Substitutions in a minibinder against a Halobacteriales TFIIB-type domain-containing protein

The target is a TFIIB-type domain-containing protein from Halobacteriales.

Target sequence: MEKVDIDAVEQAALSGPTDRRDLGRALGATDVAVMYYELDPGDKFSGGYHTHLDQEEIFLVLEGEAEFKTREPLRGSEPASGDAASEGAKLTVGAGEAIRFAPGEFQTGYNHYDNDDPVRGLALGAPAGMDETVSIVTCPDCGEEGEHDVDLDETGGVVTTTCRNCGFVIETEP

Starting binder: MRRLRVTVKAFDENGNEVSDVFKDEEFLEQFLERLFELLNEIQGRDRDYTVRMGKYRLEVRFEFVN

This is the structural model for those sequences.
Amino acid sequence: MEKVDIDAVEQAALSGPTDRRDLGRALGATDVAVMYYELDPGDKFSGGYHTHLDQEEIFLVLEGEAEFKTREPLRGSEPASGDAASEGAKLTVGAGEAIRFAPGEFQTGYNHYDNDDPVRGLALGAPAGMDETVSIVTCPDCGEEGEHDVDLDETGGVVTTTCRNCGFVIETEP
Amino acid sequence: MRRLRVTVKAFDENGNEVSDVFKDEEFLEQFLERLFELLNEIQGRDRDYTVRMGKYRLEVRFEFVN
Repeated sequence: MEKVDIDAVEQAALSGPTDRRDLGRALGATDVAVMYYELDPGDKFSGGYHTHLDQEEIFLVLEGEAEFKTREPLRGSEPASGDAASEGAKLTVGAGEAIRFAPGEFQTGYNHYDNDDPVRGLALGAPAGMDETVSIVTCPDCGEEGEHDVDLDETGGVVTTTCRNCGFVIETEP
Repeated sequence: MRRLRVTVKAFDENGNEVSDVFKDEEFLEQFLERLFELLNEIQGRDRDYTVRMGKYRLEVRFEFVN
């Protein structure tokens, strides 16, 4: 068995203002990812709408109030059949509450800038490990907001993002 | 235009270039979030950006190639 003190787990050096601590790695977890977050007002869990194709996510809020925005899943839908340009749902998740996102559900979460207190919580992902992700961005070629597959070269340093609508490729290199 | 090339250089708080940060999964995750924000701003044109990500300063170049 393994035990850790959250305060003893190193903060991710590259997280910017967001305090992130990988508890799953510190505990040696193999089947579940566990990330501890502290979000000051205005901080985000992630930079934009994304989903994990093989991983469910659970957010458990311990202090403060987080907001989550959701969108209709685009996976398995036909682009020409879905013409409801509806707003995604907006949900408040406060202390003692949890929210789950199934694989394929798009979400973005944050501590609203008008709040007075930090959000402290856990993000859990299962199964753990590298998985396929999809992000919603506006394609710089076709101009449509849509799903983009994200692929990381295992040798490191190259990320390929591909527009699912038109096939436009973005290659990112150090 | 069928491809966009993105070139990134990272500099630490002392101004030294740090080339190994892109092998760090946490760095890549944070960078991808920032990259997607910048992609919404380029409007189909070659652009250069200087952005901060934590203690690092990033120089990001967007180039459309045929």

All structures and outcomes here are computed rather than measured, so every statement about binding is a prediction from a modeled interface.

Round 1 tries Q30Y in the binder's second helix. Given this substitution, the model expects essentially unaltered binding. The glutamine rests against target S15, while the larger tyrosine also reaches L14 and R20. The broader contact brings no clear benefit, and Q30 stays.

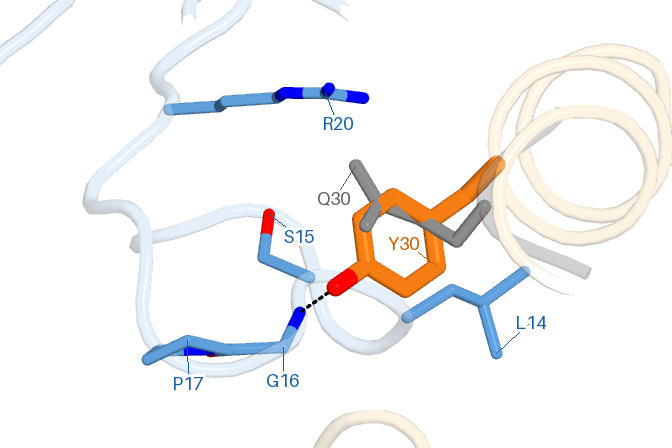
Q30Y near target L14, S15 and R20, with the old side chain gray, the new one orange and target residues blue. Dashes in these pictures mark polar contacts in a single prediction; some don't hold up in repeat predictions, and the text doesn't count them.

Round 2 tries V8P in the binder's first strand, which is expected to raise affinity for the target. The valine makes a backbone hydrogen bond with target E173. Proline loses that bond and lies against target T172 and P174 instead, while binder L28 shifts from target L152 to V159. A rigid ring may suit the spot where the strand pairing runs out at the target's C-terminus. V8P enters the running best.

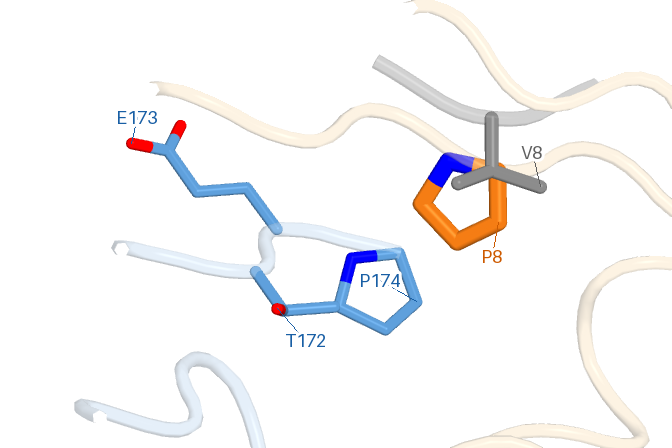
V8P beside target T172, E173 and P174.

Round 3 tries Y56F in the third strand, and modeling suggests that the binder retains its affinity. Either ring touches target A13, so the hydroxyl appears dispensable. Elsewhere, binder Q30 gains a hydrogen bond to the target S15 backbone and binder F64 loses contact with target P140. The running best is unchanged.

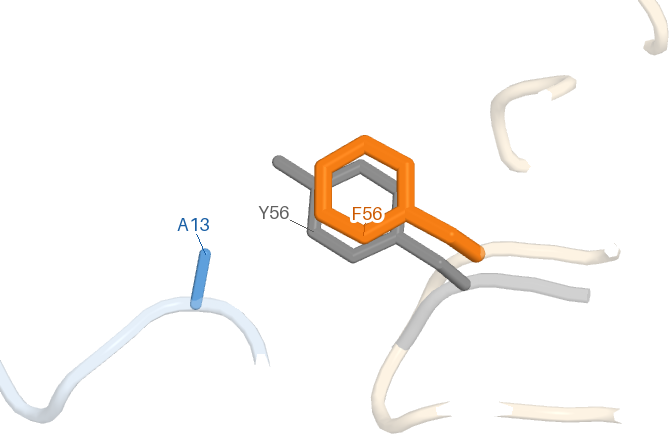
Y56F next to target A13.

Round 4 tries G54P in a loop, which likely makes the binder neither tighter nor looser than the running best. The glycine only grazes target S15 and G16, and the proline only G16. Stiffening this peripheral loop seems to matter little, and G54 stays.

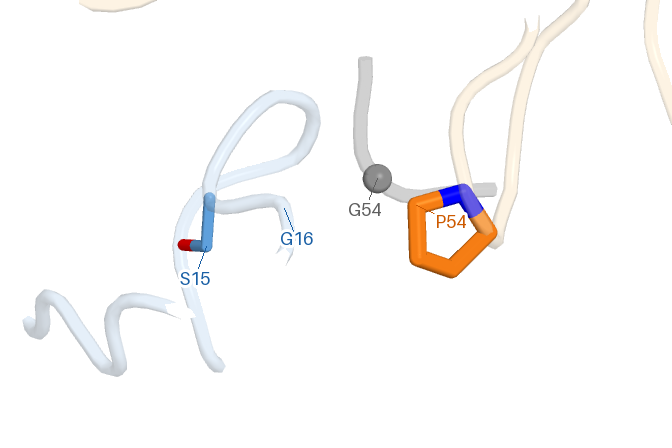
G54P near target S15 and G16.

Round 5 tries E26N in the second helix, and the model expects improved binding. The glutamate touches target M35 but holds its negative charge close to target D22. The neutral asparagine hydrogen-bonds to D22 and sits against target A12. Replacing a repulsion with a hydrogen bond is the likely source of the gain, and E26N is carried forward.

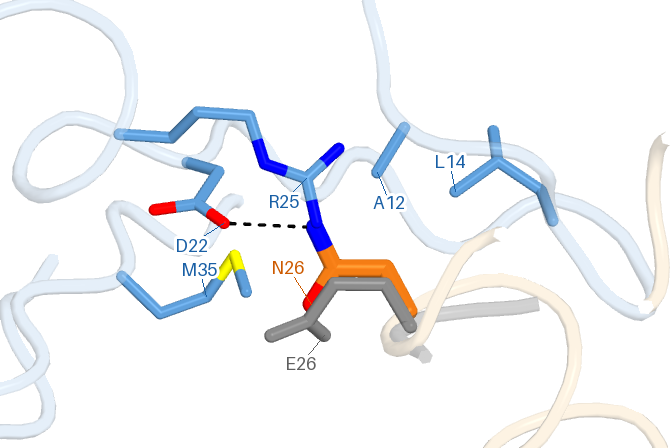
E26N among target A12, D22 and M35.

Round 6 tries L39N, further along that helix, which is expected to lower affinity. The leucine makes a hydrophobic contact with target I170, and the asparagine exchanges it for a hydrogen bond to the target T138 backbone. Binder R5 also loses its salt bridge to target E173. In this setting the new bond apparently does not repay the losses, and L39 stays.

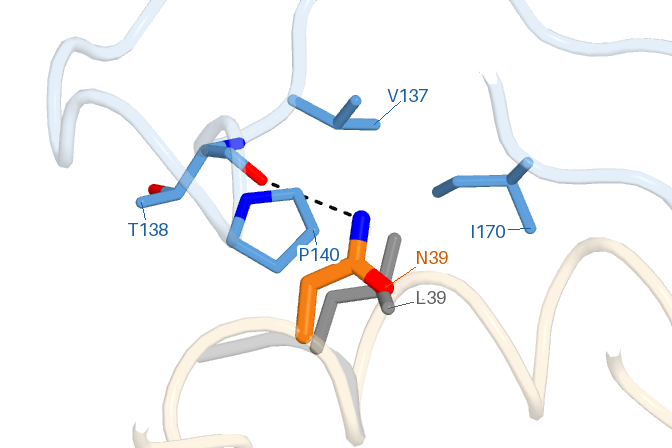
L39N with target T138, P140 and I170.

Round 7 tries F36S in the same helix, and modeling suggests that the binder loses affinity. The phenylalanine covers a patch formed by target S135, V137, V150 and T161, whereas serine only brushes the first two. The small polar side chain probably leaves this largely nonpolar surface unfilled. F36 is kept.

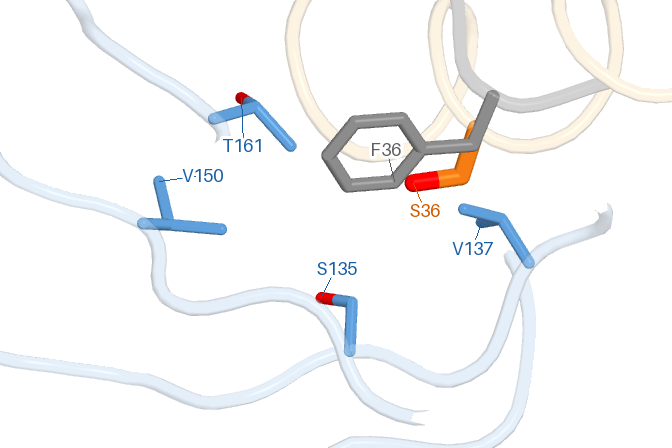
F36S facing target S135, V137, V150 and T161.

Round 8 tries F64Y in the third strand, which likely leaves the binder about as tight as the running best. Both rings lie against target F168, and the hydroxyl finds no new partner on the target. Either aromatic seems to serve, and F64 stays.

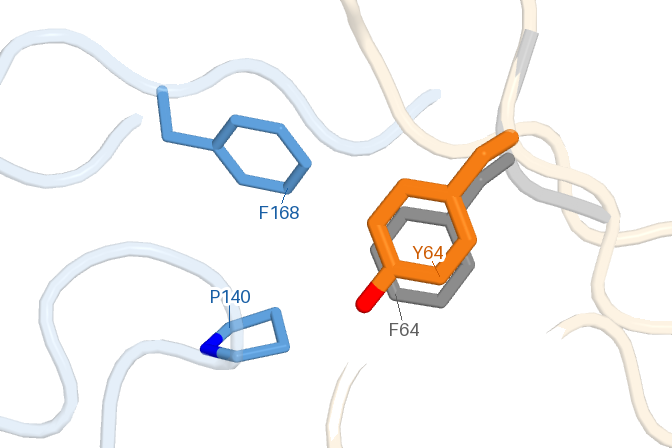
F64Y near target P140 and F168.

Round 9 tries Q43R in a loop, and the model expects unaltered binding. Neither side chain keeps up a contact with the target, so the added positive charge seems to have nothing to pair with there. The substitution is not kept.

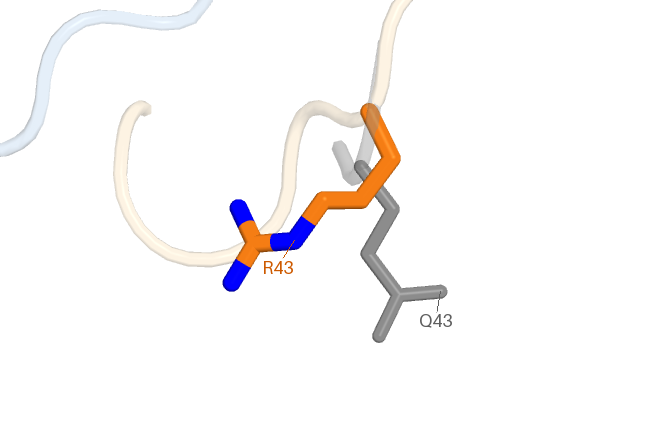
Q43R, with no target residue close enough to draw.

Round 10 tries Y49F in the second strand, which is expected to leave affinity intact. Neither ring engages the target persistently. Binder R5 loses some contact with target E173, without evident cost, and the running best stands.

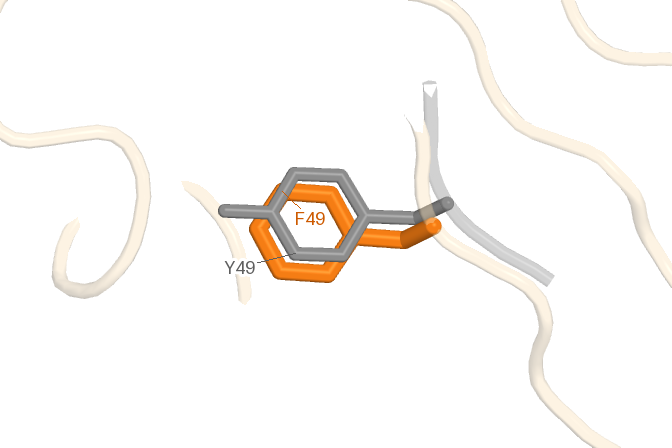
Y49F, with no target residue near enough to show.

Round 11 combines L4F and P8A in the first strand with E33W in the second helix. Modeling suggests a large loss of affinity. F4 preserves the leucine's contacts with target F168 and I170 and its backbone bonds to V169 and E171. A8 only skims target E173 and P174, where proline sat firmly against P174. W33 spreads over target S46, G47, G48 and H50 but gives up the glutamate's salt bridge to R20, and binder F36 loses touch with target V150. The cost cannot be assigned to any one substitution, and none is kept.

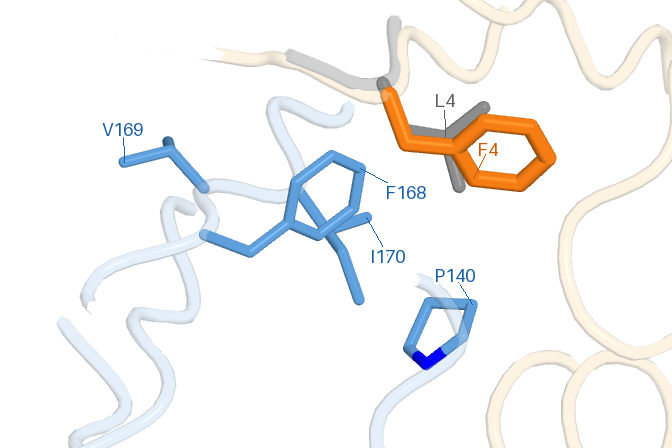
L4F beside target P140, F168, V169 and I170.

Round 12 tries P8I, which likely makes the binder much looser than the running best. Isoleucine touches target T172 and restores the backbone bond to E173 that valine made, but loses proline's contact with P174. Further away, binder N40 loses its hydrogen bond to target T138 and binder I42 leaves target P140. The local contacts do not explain so large a drop, though proline's advantage over both branched residues suggests that its shape matters more than the backbone bond. P8 stays.

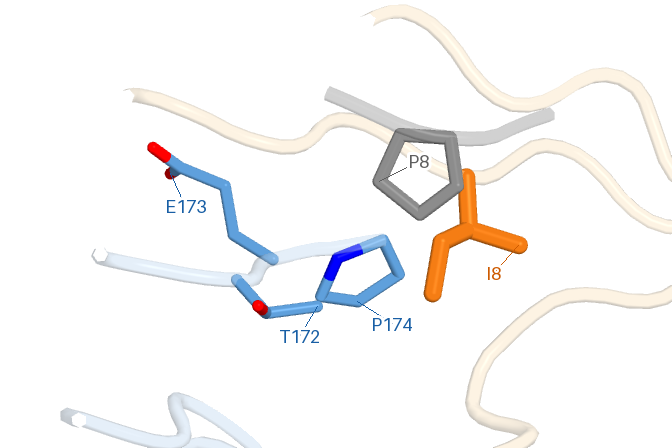
P8I alongside target T172, E173 and P174.

Round 13 combines E33D, L35Q and L39N, all in the second helix, and the model expects improved binding. The shorter D33 gives up the salt bridge to target R20 and hydrogen-bonds to the G47 backbone. Q35 hydrogen-bonds to target T172, which the leucine scarcely reached. N39 again trades target I170 for the T138 backbone, and this time also touches P140. Binder F31 and L32 gain contact with target T172. Since L39N alone was unfavorable, either its companions outweigh it or they change how it fits. All three enter the running best.

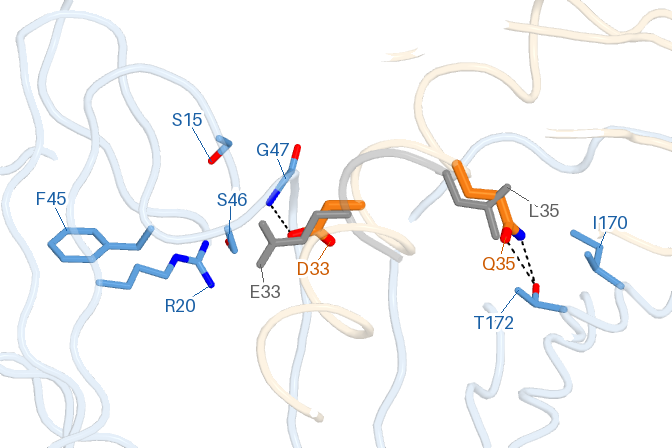
E33D and L35Q with target R20, G47, I170 and T172.

Round 14 combines L4M in the first strand with E29D and L32Y in the second helix, a set expected to lower affinity sharply. M4 keeps the leucine's contacts with target P140, F168 and I170, and Y32 keeps those with V159 and T172. D29 forms a salt bridge with target R20, which the glutamate hardly touched. However, the bond from binder N26 to target D22 is lost, as are the salt bridge from binder D24 to target R25 and the contact of binder L28 with target V159. The near end of the helix may be displaced, though by which substitution is unclear. The set is dropped.

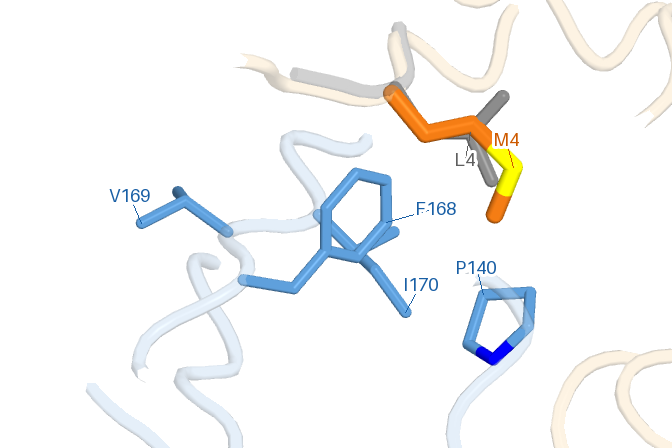
L4M next to target P140, F168, V169 and I170.

Round 15 combines N14D in a loop with R34K and Q35E in the second helix. Modeling suggests that the binder retains its affinity. Binder position 14 has no lasting target contact in either form, and K34 loses only a glancing one with target S15. E35 keeps the hydrogen bond to target T172, plausibly because it has the same reach as glutamine. The running best is unchanged.

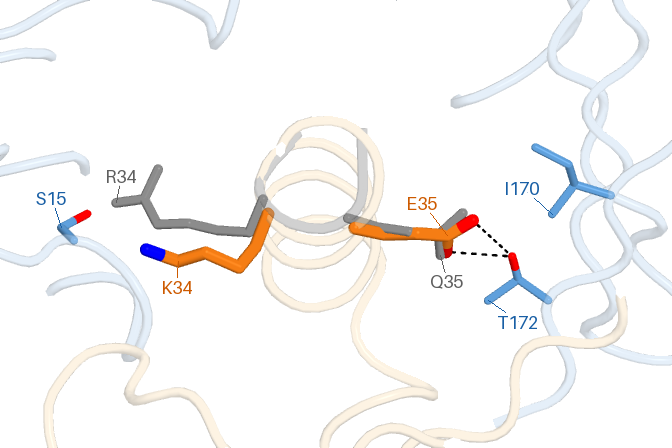
Q35E and R34K near target S15, I170 and T172.

Round 16 combines R3W in the first strand with D33N and N40Y in the second helix, likely making the binder far looser than the running best. W3 still lies against target V169 and E171 but cannot form the arginine's salt bridge to E171. N33 touches target G47 without the aspartate's hydrogen bond, and Y40 has only slight contact with target T138, where the asparagine fitted closely. Each loss could contribute, and none of the substitutions is kept.

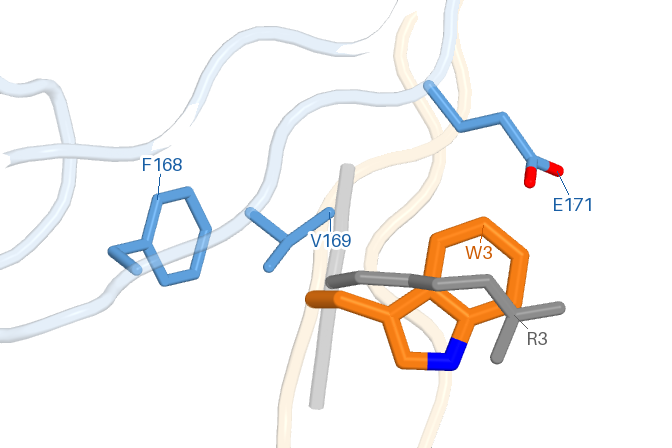
R3W beside target F168, V169 and E171.

Round 17 combines E25L, F27W and Q35N in the second helix, and the model expects greatly diminished binding. L25 touches target M130 as the glutamate did, and W27 adds target P174 to the phenylalanine's contact with L14. N35, one carbon shorter than glutamine, no longer reaches target T172, and binder D33 loses its bond to the target G47 backbone. The lost hydrogen bonds are a plausible cause, but the substitutions are not tested separately. All are dropped.

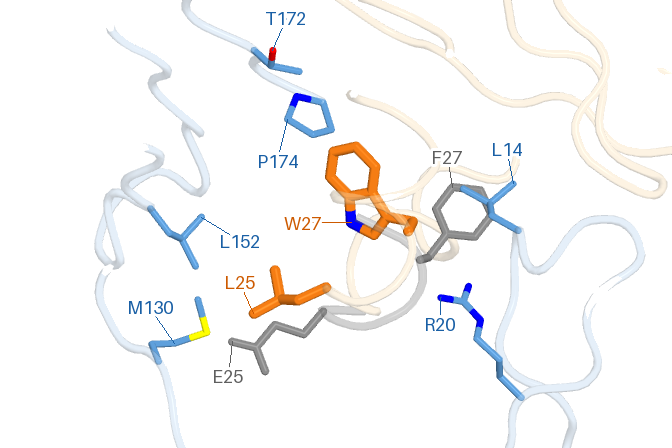
F27W and E25L among target L14, M130, T172 and P174.

The overall best is the round 13 design, carrying V8P, E26N, E33D, L35Q and L39N. It is predicted to bind far better than the starting binder, and its modeled interface is confident.

Final binder: MRRLRVTPKAFDENGNEVSDVFKDENFLEQFLDRQFELNNEIQGRDRDYTVRMGKYRLEVRFEFVN

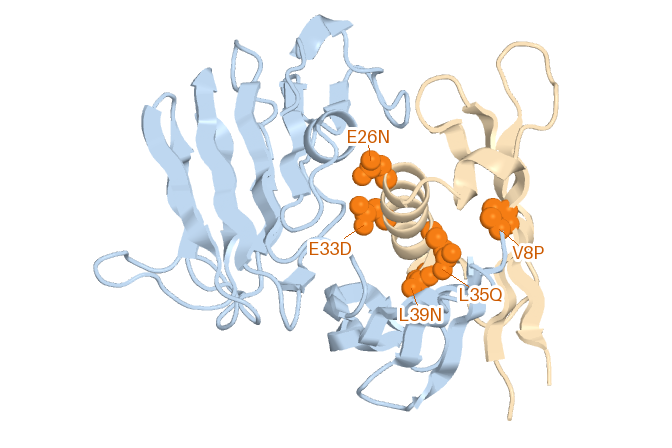
The final complex, with the target pale blue, the binder pale orange and side chains that differ from the start as orange spheres.

The predictions favor a binder whose first strand pairs with the target's C-terminal strand. Binder L4 and V6 make backbone bonds to target V169, E171 and E173, with L4 also covering P140, F168 and I170. Arginines at binder positions 3 and 5 meet target E171 and E173, and proline at 8 sits against target P174.

Along the second helix, the favored design has a large hydrophobic side chain at 36 for target V137, V150 and T161, with binder L28 and L32 against target V159. It has a neutral hydrogen-bonding residue at 26 for target D22, aspartate at 33 for the target G47 backbone, and a polar side chain of glutamine's length at 35 for target T172. Asparagine at 39 is favored only in company with the changes at 33 and 35.

The predictions argue against a negative charge at 26, a small polar residue at 36 and isoleucine at 8. Larger aromatics at 3, 4, 27, 32, 33 and 40 appear only in strongly disfavored combinations, so they call for caution without being individually ruled out. The substitutions tried at 14, 30, 34, 43, 49, 54, 56 and 64 make little predicted difference.